# Side-chain swaps in an antibody against a putative pterin-4-alpha-carbinolamine dehydratase

The target, from Chromobacterium violaceum: MNLLELSCTPQHGQSPLADNTVKQLLSTLPDWEIVGIELRKTYRFANYHETMAFVNALAWIANQEDHHPDMSVHYNRAVVNFSTHDAGGLTLNDFICAAKTEALFRRP

The starting antibody Fv: VH: EVQLQQSGPELVKPGASVKVSCKASGYTSDDAIMYWVKQNHGESLEWIAYILVLIDETFYNQKFQGKATVTLDKSSSTAFMHLNSLTSEDSAVYYCARNEGDYQFWGQGTLVTVSA VL: QAVVTQESALTTSPGETVTLTCRSSTGAVTTGNGSNWVQEKPDHLFSGLIGVTNKRSPGVPARFSGSLTGDKAVLTITGAQTEDEAIYFCALWIGNDKVFGGGTKLTVL

Backbone model:
């Protein structure tokens, strides 16, 4: 996947992506949705151990990319939200990190 | 402000191939979608393929899988569409169009005529 | 295959407000369908009027506006002019497909 080969870059002063571009980038990510100005997915697990293992691995990726999600962490699920607040919406970074999150989940 | 210039008309024999070009001029960015569209003899428009420029990923209408191949040269802002194994049913006017951000621009069209 | 439906023809007069509609066979048209309006004038001259939902392209007169009303996308021409006589296509994103309607022929008398 082309998104997995990319790295997040600083988005200082950049406008959010056009609506058409967001729509088509979203089509490459299974079960992700747009909620307001956020890119969101809920990941589900068997137990808290698996949930926290995923959350910690995602935190590592977010730190490497210097682009971090907002998360709600529960016993058996994690709600992951990406947005670029400085741009006032979604940027390529949000989609890069969503793709890397998806790749992490698919390698249990 | 974005202008799309397509290559000239083509007259070709059945079984041949054709390559249509579409050069974008003016301000362009990677936050864009390039389309190819077919119009049959004054009938409705039919999308062929589009390129999501930001990640250089191409999507095809299933009807044109194996018929059309589209590419984009970002350095020259020129898109290409290759049509193979032409038949009389491929005779049409072919357009490129570009969404630059949320604005849309169209080329002038390229007439392709397949004649025995 | 999803079908996008438009009025085949409409007639209006200079100065009147006319509304063109665009419906999807798959359900209500939303912002996710990225509705797009294109004008075709004689000699196959295409101009993008509304690139997505309500975003008017540069140089397009302010009398053209795009919106969503009820279950459909709408192009409104407020104060139609004789040069607005043309064929108007809508297109919708449905999944990964860019689906065009059949076009509305607008006559201005």
């Amino acid at each position: 996947m082309n998104l997995l080969e990319l790295s997040c870059t600083p988005q200082h002063g950049q406008s959010p992506l056009a609506d058409n571009t967001v729509k088509q980038l979203l089509s490459t990510l299974p079960d992700w949705e747009i909620v307001g100005i956020e890119l969101r997915k809920t990941y589900r697990f068997a137990n808290y151990h698996e949930t926290m293992a995923f959350v910690n691995a995602l935190a590592w990726i977010a730190n490497q990319e210097d682009h971090h999600p907002d998360m709600s962490v529960h016993y058996n699920r994690a709600v992951v939200n990406f947005s670029t607040h400085d741009a006032g919406g979604l940027t390529l970074n949000d989609f890069i990190c969503a793709a890397k999150t998806e790749a992490l989940f698919r390698r249990p | 402000e974005v202008q799309l210039q397509q290559s000239g008309p083509e007259l070709v024999k059945p079984g041949a191939s054709v390559k249509v070009s579409c050069k974008a001029s003016g301000y362009t960015s990677d936050d864009a979608i390039m389309y190819w569209v077919k119009q049959n003899h004054g009938e409705s428009l039919e999308w062929i393929a589009y390129i999501l420029v930001l990640i250089d990923e191409t999507f095809y209408n299933q009807k044109f899988q194996g018929k059309a191949t589209v590419t984009l040269d970002k350095s020259s802002s020129t898109a290409f569409m290759h049509l193979n194994s032409l038949t009389s049913e491929d005779s049409a006017v072919y357009y490129c169009a570009r969404n630059e951000g949320d604005y849309q621009f169209w080329g002038q069209g390229t007439l392709v005529t397949v004649s025995a | 295959q999803a079908v996008v439906t438009q009025e085949s023809a409409l007639t209006t007069s200079p100065g009147e407000t006319v509304t063109l509609t665009c419906r999807s066979s798959t359900g209500a048209v939303t912002t996710g369908n990225g509705s797009n309006w294109v004008q075709e004038k004689p000699d196959h001259l295409f101009s993008g009027l509304i690139g997505v939902t309500n975003k008017r392209s540069p140089g397009v007169p302010a009398r053209f506006s795009g919106s969503l009303t009820g279950d459909k996308a709408v192009l409104t021409i407020t104060g139609a002019q004789t040069e607005d006589e043309a064929i108007y296509f809508c297109a919708l994103w449905i999944g990964n497909d860019k689906v065009f309607g059949g076009g509305t022929k607008l006559t201005v008398l």

The site centers on a target helix carrying D19, N20, T21, K23, Q24, L25 and S27, with L17 and A18 just before it and L92 nearby. Residues are numbered sequentially along each chain. Each variant is built on and compared with the incumbent, the best design so far. All structures and outcomes here are computed predictions, untested by experiment.

## Heavy-chain L54F + D56Y + D102E

Together, L54F + D56Y + D102E are predicted to impair binding severely. In the incumbent, heavy-chain L54 in CDR-H2 rests against target L17 and L92, while heavy-chain D56 has no steady contact. Heavy-chain D102 in CDR-H3 hydrogen-bonds to the backbone of target D19, despite their like charges. The variant has no reliable pose. Larger side chains may disturb these fits, but no single swap can be blamed.

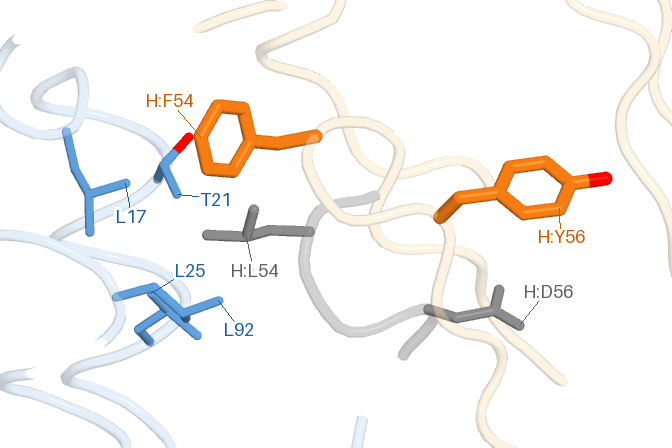
Heavy-chain L54F and D56Y near target L17, T21, L25 and L92, with old side chains gray, new ones orange and target residues blue. Here and below, any dashes link polar atoms that lie close in one sampled model; a bond that most other predictions lack is treated as absent in the text.

## Heavy-chain D31S

With D31S, the antibody is far less likely to bind, by the model. Heavy-chain D31 in CDR-H1 lies against target L17 and A18 and hydrogen-bonds to target T21 and the A18 backbone. With serine, no dependable placement emerges. Its shorter, neutral side chain probably cannot reproduce the carboxylate's bonds.

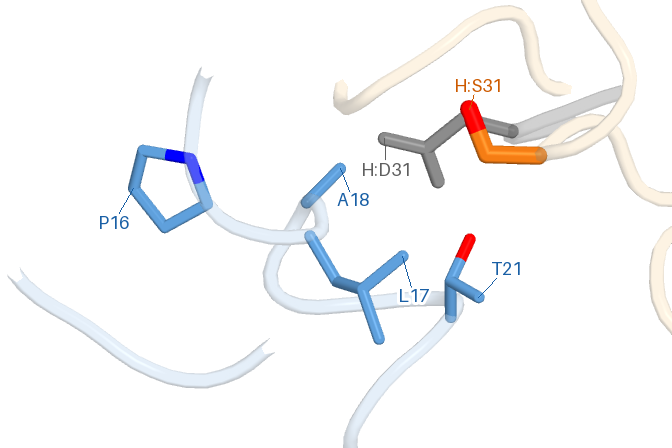
Heavy-chain D31S beside target P16, L17, A18 and T21.

## Light-chain G95Y + N96S

The CDR-L3 pair G95Y + N96S is predicted to be very damaging. Light-chain G95 only grazes target K23 and Q24, and light-chain N96 hydrogen-bonds to target S27. The swaps add a rigid ring and shorten a polar side chain. The resulting pose is too uncertain to show which matters.

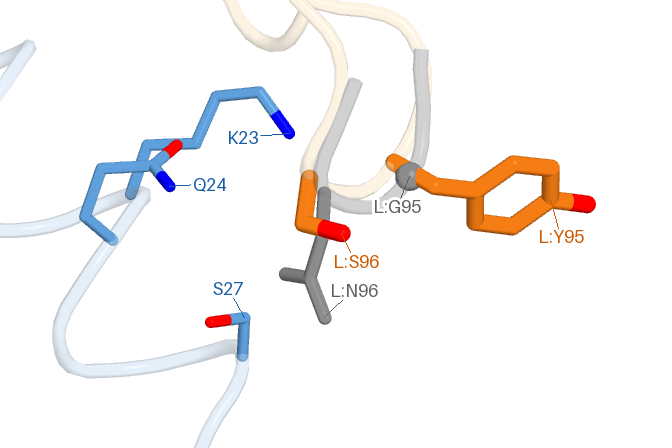
Light-chain G95Y and N96S near target K23, Q24 and S27.

## Heavy-chain I33L

I33L is predicted to be tolerated, with no clear gain. Leucine touches target N20 and Q24 from CDR-H1 just as isoleucine does, and heavy-chain F59 picks up contact with target T28. Either aliphatic shape seems to suit this spot. The incumbent keeps I33.

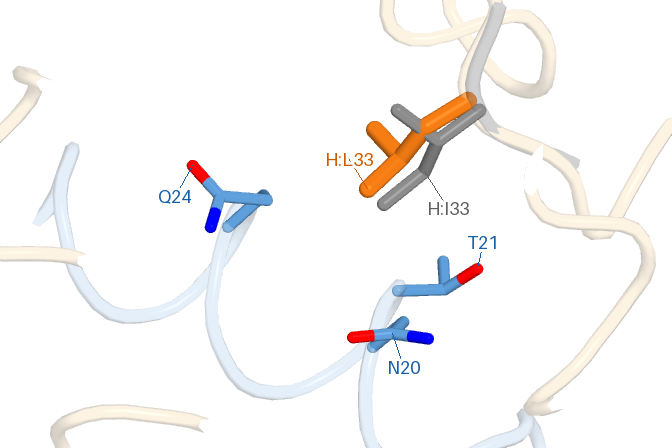
Heavy-chain I33L beside target N20, T21 and Q24.

## Heavy-chain D31Y + Y50T and light-chain V52Y

Combining heavy-chain D31Y + Y50T with light-chain V52Y makes binding much less likely, by the model. The swaps remove the D31 carboxylate, shorten the CDR-H2 residue that hydrogen-bonds to target Q24, and enlarge a CDR-L2 residue lying against target D19 and N20. No trustworthy pose remains. Given D31S, losing the aspartate might suffice, so little can be concluded about the other swaps.

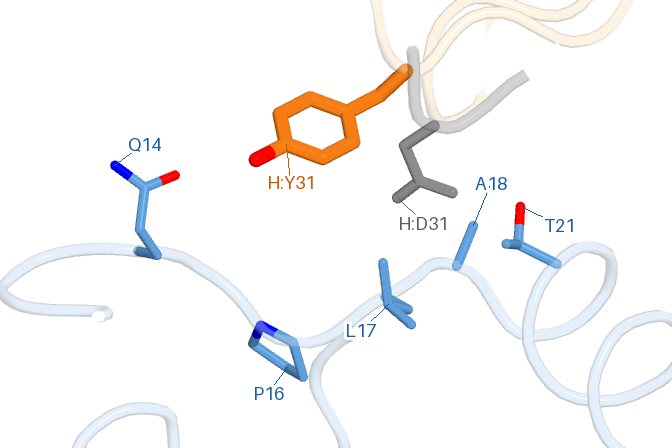
Heavy-chain D31Y, overlaid on the incumbent's pose, near target Q14, P16, L17, A18 and T21.

## Heavy-chain D31F

On its own, D31F is predicted to impair binding sharply. Phenylalanine offers more nonpolar surface to target L17, but its ring cannot replace the hydrogen bonds to target A18 and T21, and the model finds no convincing pose. Polar bonding appears to matter more here than bulk.

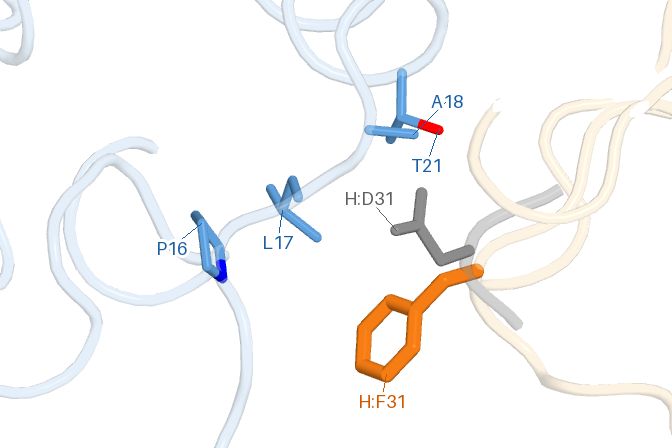
Heavy-chain D31F, overlaid on the incumbent's pose, near target P16, L17, A18 and T21.

## Heavy-chain L52D + L54V and light-chain W93N

For heavy-chain L52D + L54V with light-chain W93N, the prediction is heavy damage. Heavy-chain L52 covers target Q24 and L25, heavy-chain L54 meets target L17 and L92, and light-chain W93 in CDR-L3 leans on target Q24. The variant cannot be placed with confidence. All the swaps shed nonpolar surface and one puts a charge beside a target leucine, a plausible combined cause.

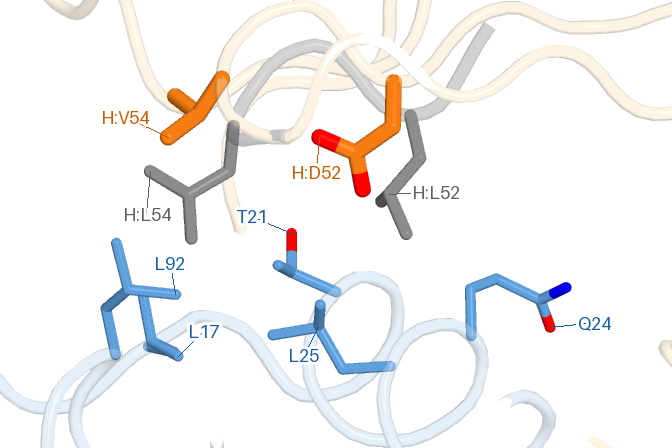
Heavy-chain L52D and L54V, overlaid on the incumbent's pose, near target L17, T21, Q24, L25 and L92.

## Light-chain G34Y

G34Y is predicted to improve binding. Glycine at this CDR-L1 position has no steady target contact, whereas tyrosine lies against target D19 and K23. The ring probably fills unused space, and its flat face suits lysine's long carbon chain.

Elsewhere, heavy-chain D102 gains a hydrogen bond to target N20, and heavy-chain F59 reaches target T28. Light-chain V52 loses contact with target N20, and light-chain N96 loses its bond to target S27, which therefore seems dispensable. This variant becomes the incumbent.

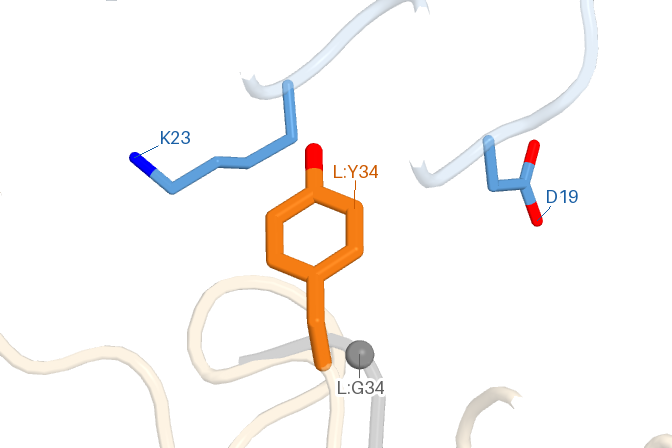
Light-chain G34Y beside target D19 and K23.

## Heavy-chain D31N

D31N leaves the new incumbent far less likely to bind, by the model, and without a reliable pose. Asparagine nearly matches aspartate in size, but is neutral and replaces an acceptor oxygen with a donor group. Together with the serine and phenylalanine results, this suggests that the bonds to target A18 and T21 depend on the carboxylate itself.

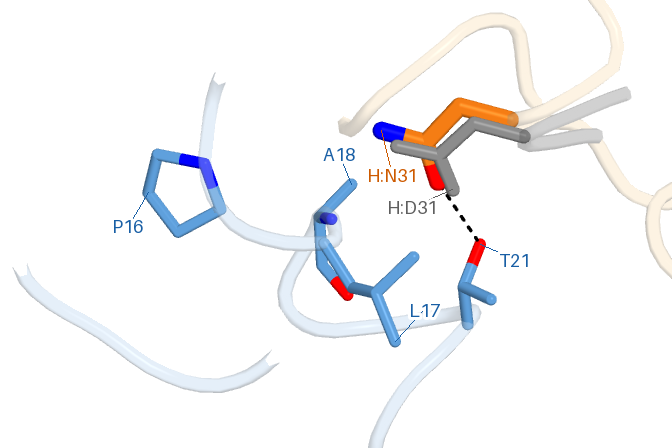
Heavy-chain D31N beside target P16, L17, A18 and T21.

## Heavy-chain L52I + N99D

The pair L52I + N99D is predicted to be advantageous. Heavy-chain I52 keeps leucine's contacts with target Q24 and L25 but lets go of target T21. In CDR-H3, heavy-chain D99 hydrogen-bonds to target N20, as asparagine did. Heavy-chain E57 newly touches target N2 and bonds to its backbone, while heavy-chain L54 draws away from target L17 and L92.

A shift of CDR-H2 or a stronger bond from the charged aspartate could be responsible, but neither swap is tested alone. Both are carried forward.

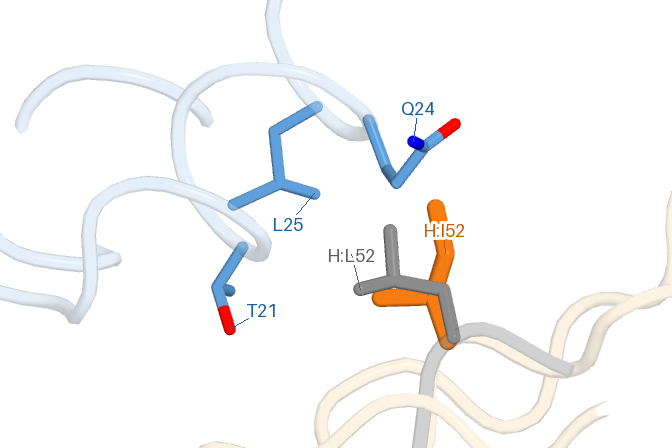
Heavy-chain L52I beside target T21, Q24 and L25.

## Heavy-chain L54I

L54I leaves predicted binding essentially unchanged. Heavy-chain L54 now only brushes target L17 and T21, and isoleucine settles against target L92 instead. Both suit this largely nonpolar patch, and the new contact brings no evident advantage, so L54 stays.

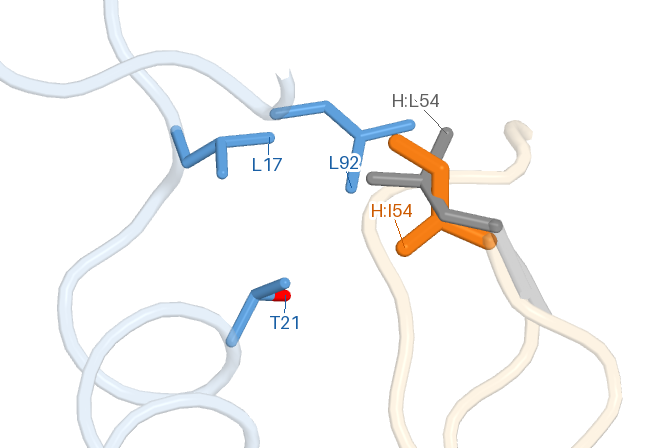
Heavy-chain L54I near target L17, T21 and L92.

## Heavy-chain L54I + I55R

When L54I is joined by I55R, the prediction is severely impaired binding. Heavy-chain I55 nestles among target L3, L6 and L25, and its backbone hydrogen-bonds to target N2. The variant has no credible pose. Because L54I alone is tolerated in the same incumbent, arginine is the likely cause: a cluster of leucines offers nothing to offset a buried charge.

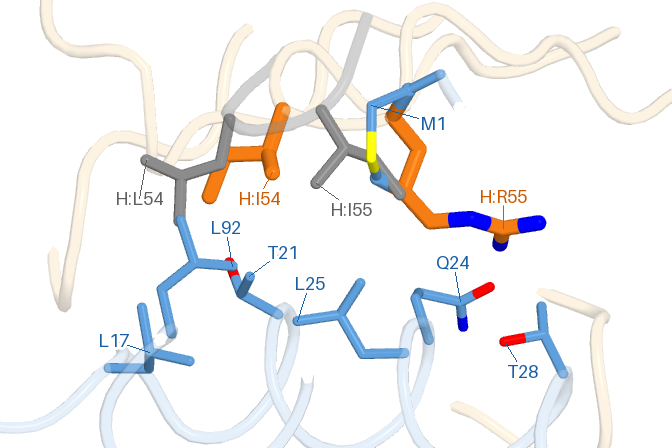
Heavy-chain I55R and L54I near target M1, L17, T21, Q24, L25, T28 and L92.

## Light-chain G51T

By the model, G51T is about as likely to bind as the incumbent. This framework position just skims target N20, whether glycine or threonine. Light-chain V52 gains contact with target D19, while light-chain G95 loses a backbone hydrogen bond to target K23. Threonine seems to fit without contributing, and it is not kept.

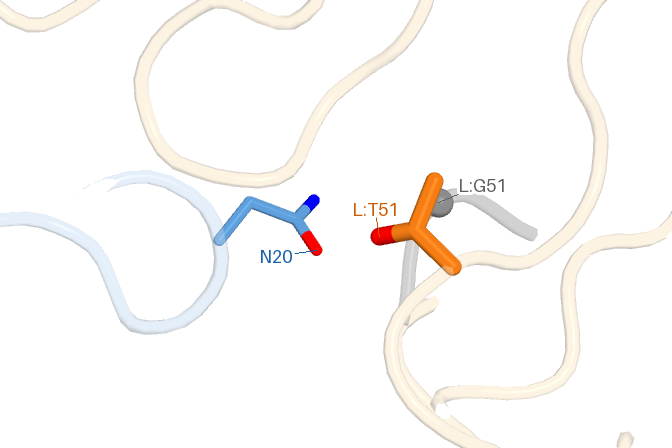
Light-chain G51T near target N20.

## Heavy-chain D31N in the current incumbent

Made alongside heavy-chain I52 and D99, D31N is again predicted to be highly damaging. The aspartate still touches target L17, A18 and T21 and hydrogen-bonds to the latter two, while the asparagine variant has no settled pose. The changes elsewhere apparently do not relieve the need for the carboxylate.

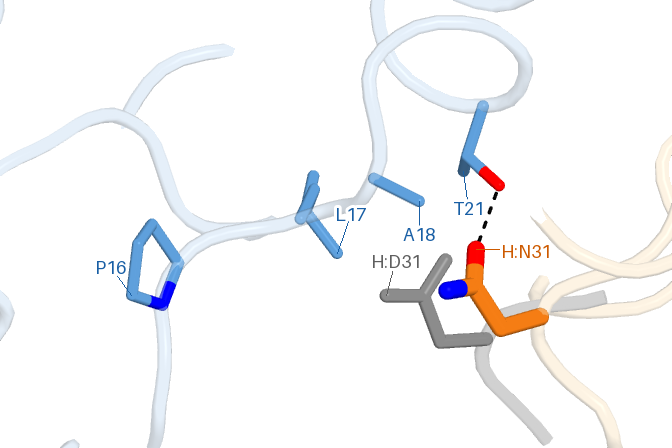
Heavy-chain D31N near target P16, L17, A18 and T21.

## Heavy-chain Y50R and light-chain I94Y + G95R

Heavy-chain Y50R with light-chain I94Y + G95R is more likely to bind, by the model. Heavy-chain R50 keeps tyrosine's contact and hydrogen bond with target Q24, and also bonds to target S27. Light-chain R95 trades glycine's backbone bond to target K23 for bonds to the backbone of target L29 and W32. Arginine's reach and multiple donors plausibly suit these polar groups. Light-chain position 94 has no steady target contact before or after.

Heavy-chain L54 returns to target L17 and L92, and the heavy-chain G101 backbone bonds to target N20 as heavy-chain D99 loses its own bond there. The credit cannot be divided among the swaps, and all three enter the incumbent.

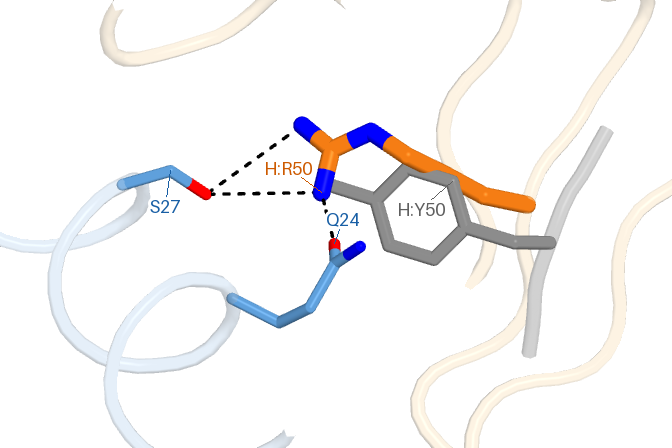
Heavy-chain Y50R beside target Q24 and S27.

## Heavy-chain R50Y and light-chain W93K + R95K

Heavy-chain R50Y plus light-chain W93K + R95K is predicted to impair binding greatly. The restored heavy-chain Y50 bonds to target Q24 but not S27. Light-chain K93 keeps tryptophan's contact with target K23 and bonds to target N20, but no longer covers target Q24. Light-chain K95 scarcely reaches target S27 and loses the bonds to target L29 and W32.

Heavy-chain I33 and I55 gain contacts with target T21 and L92 respectively, but heavy-chain L54 loses target L17, and heavy-chain D102 stops resting against target A18 and D19. Positive charge alone seems unable to reproduce arginine's bonds, though the lost tryptophan may matter as much. The incumbent stands.

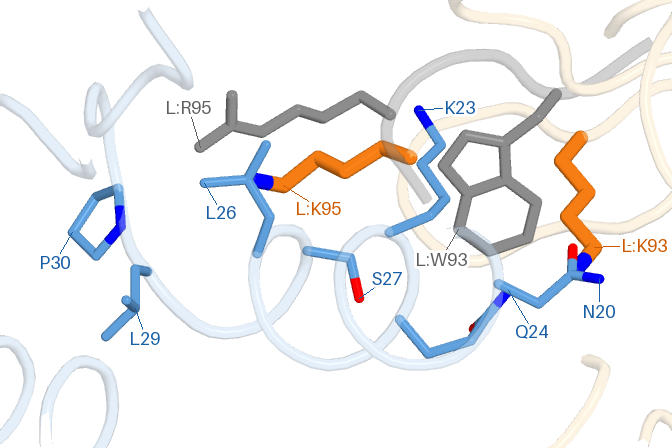
Light-chain W93K and R95K near target N20, K23, Q24, L26, S27, L29 and P30.

## What the predictions favor

The best design carries heavy-chain Y50R + L52I + N99D and light-chain G34Y + I94Y + G95R. By the model, it is far more likely to bind than the start, and its interface is confidently predicted.

Its sequence: VH: EVQLQQSGPELVKPGASVKVSCKASGYTSDDAIMYWVKQNHGESLEWIARIIVLIDETFYNQKFQGKATVTLDKSSSTAFMHLNSLTSEDSAVYYCARDEGDYQFWGQGTLVTVSA VL: QAVVTQESALTTSPGETVTLTCRSSTGAVTTGNYSNWVQEKPDHLFSGLIGVTNKRSPGVPARFSGSLTGDKAVLTITGAQTEDEAIYFCALWYRNDKVFGGGTKLTVL

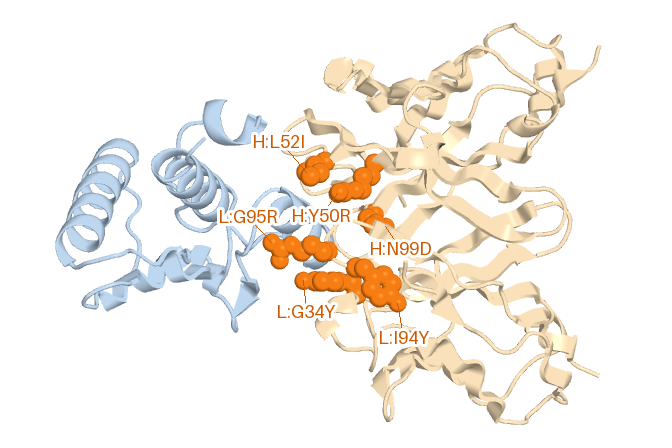
The whole final complex, with the target pale blue, the antibody pale orange and side chains that differ from the start as orange spheres.

The predictions most clearly favor aspartate at heavy-chain 31, bonding to target T21 and the A18 backbone. In CDR-H2 they favor aliphatic side chains: heavy-chain I52 against target Q24, L54 against target L17 and L92, and I55 against target L3 and L25. Leucine and isoleucine serve about equally at heavy-chain 33 and 54.

Along the helix, the model favors tyrosine at light-chain 34 over target D19 and K23, with light-chain W93 retained over target K23 and Q24. Heavy-chain G101 and D102 hydrogen-bond to target N20, and light-chain K55 forms a salt bridge with target D19. Arginines at heavy-chain 50 and light-chain 95 bond to target Q24 and S27 and to the target L29 and W32 backbone respectively, although their support comes only from combined swaps.

The predictions argue against replacing heavy-chain D31, even with asparagine, and against placing arginine among the target's leucines. Less certainly, they disfavor stripping nonpolar surface from heavy-chain 52 and 54 and light-chain 93.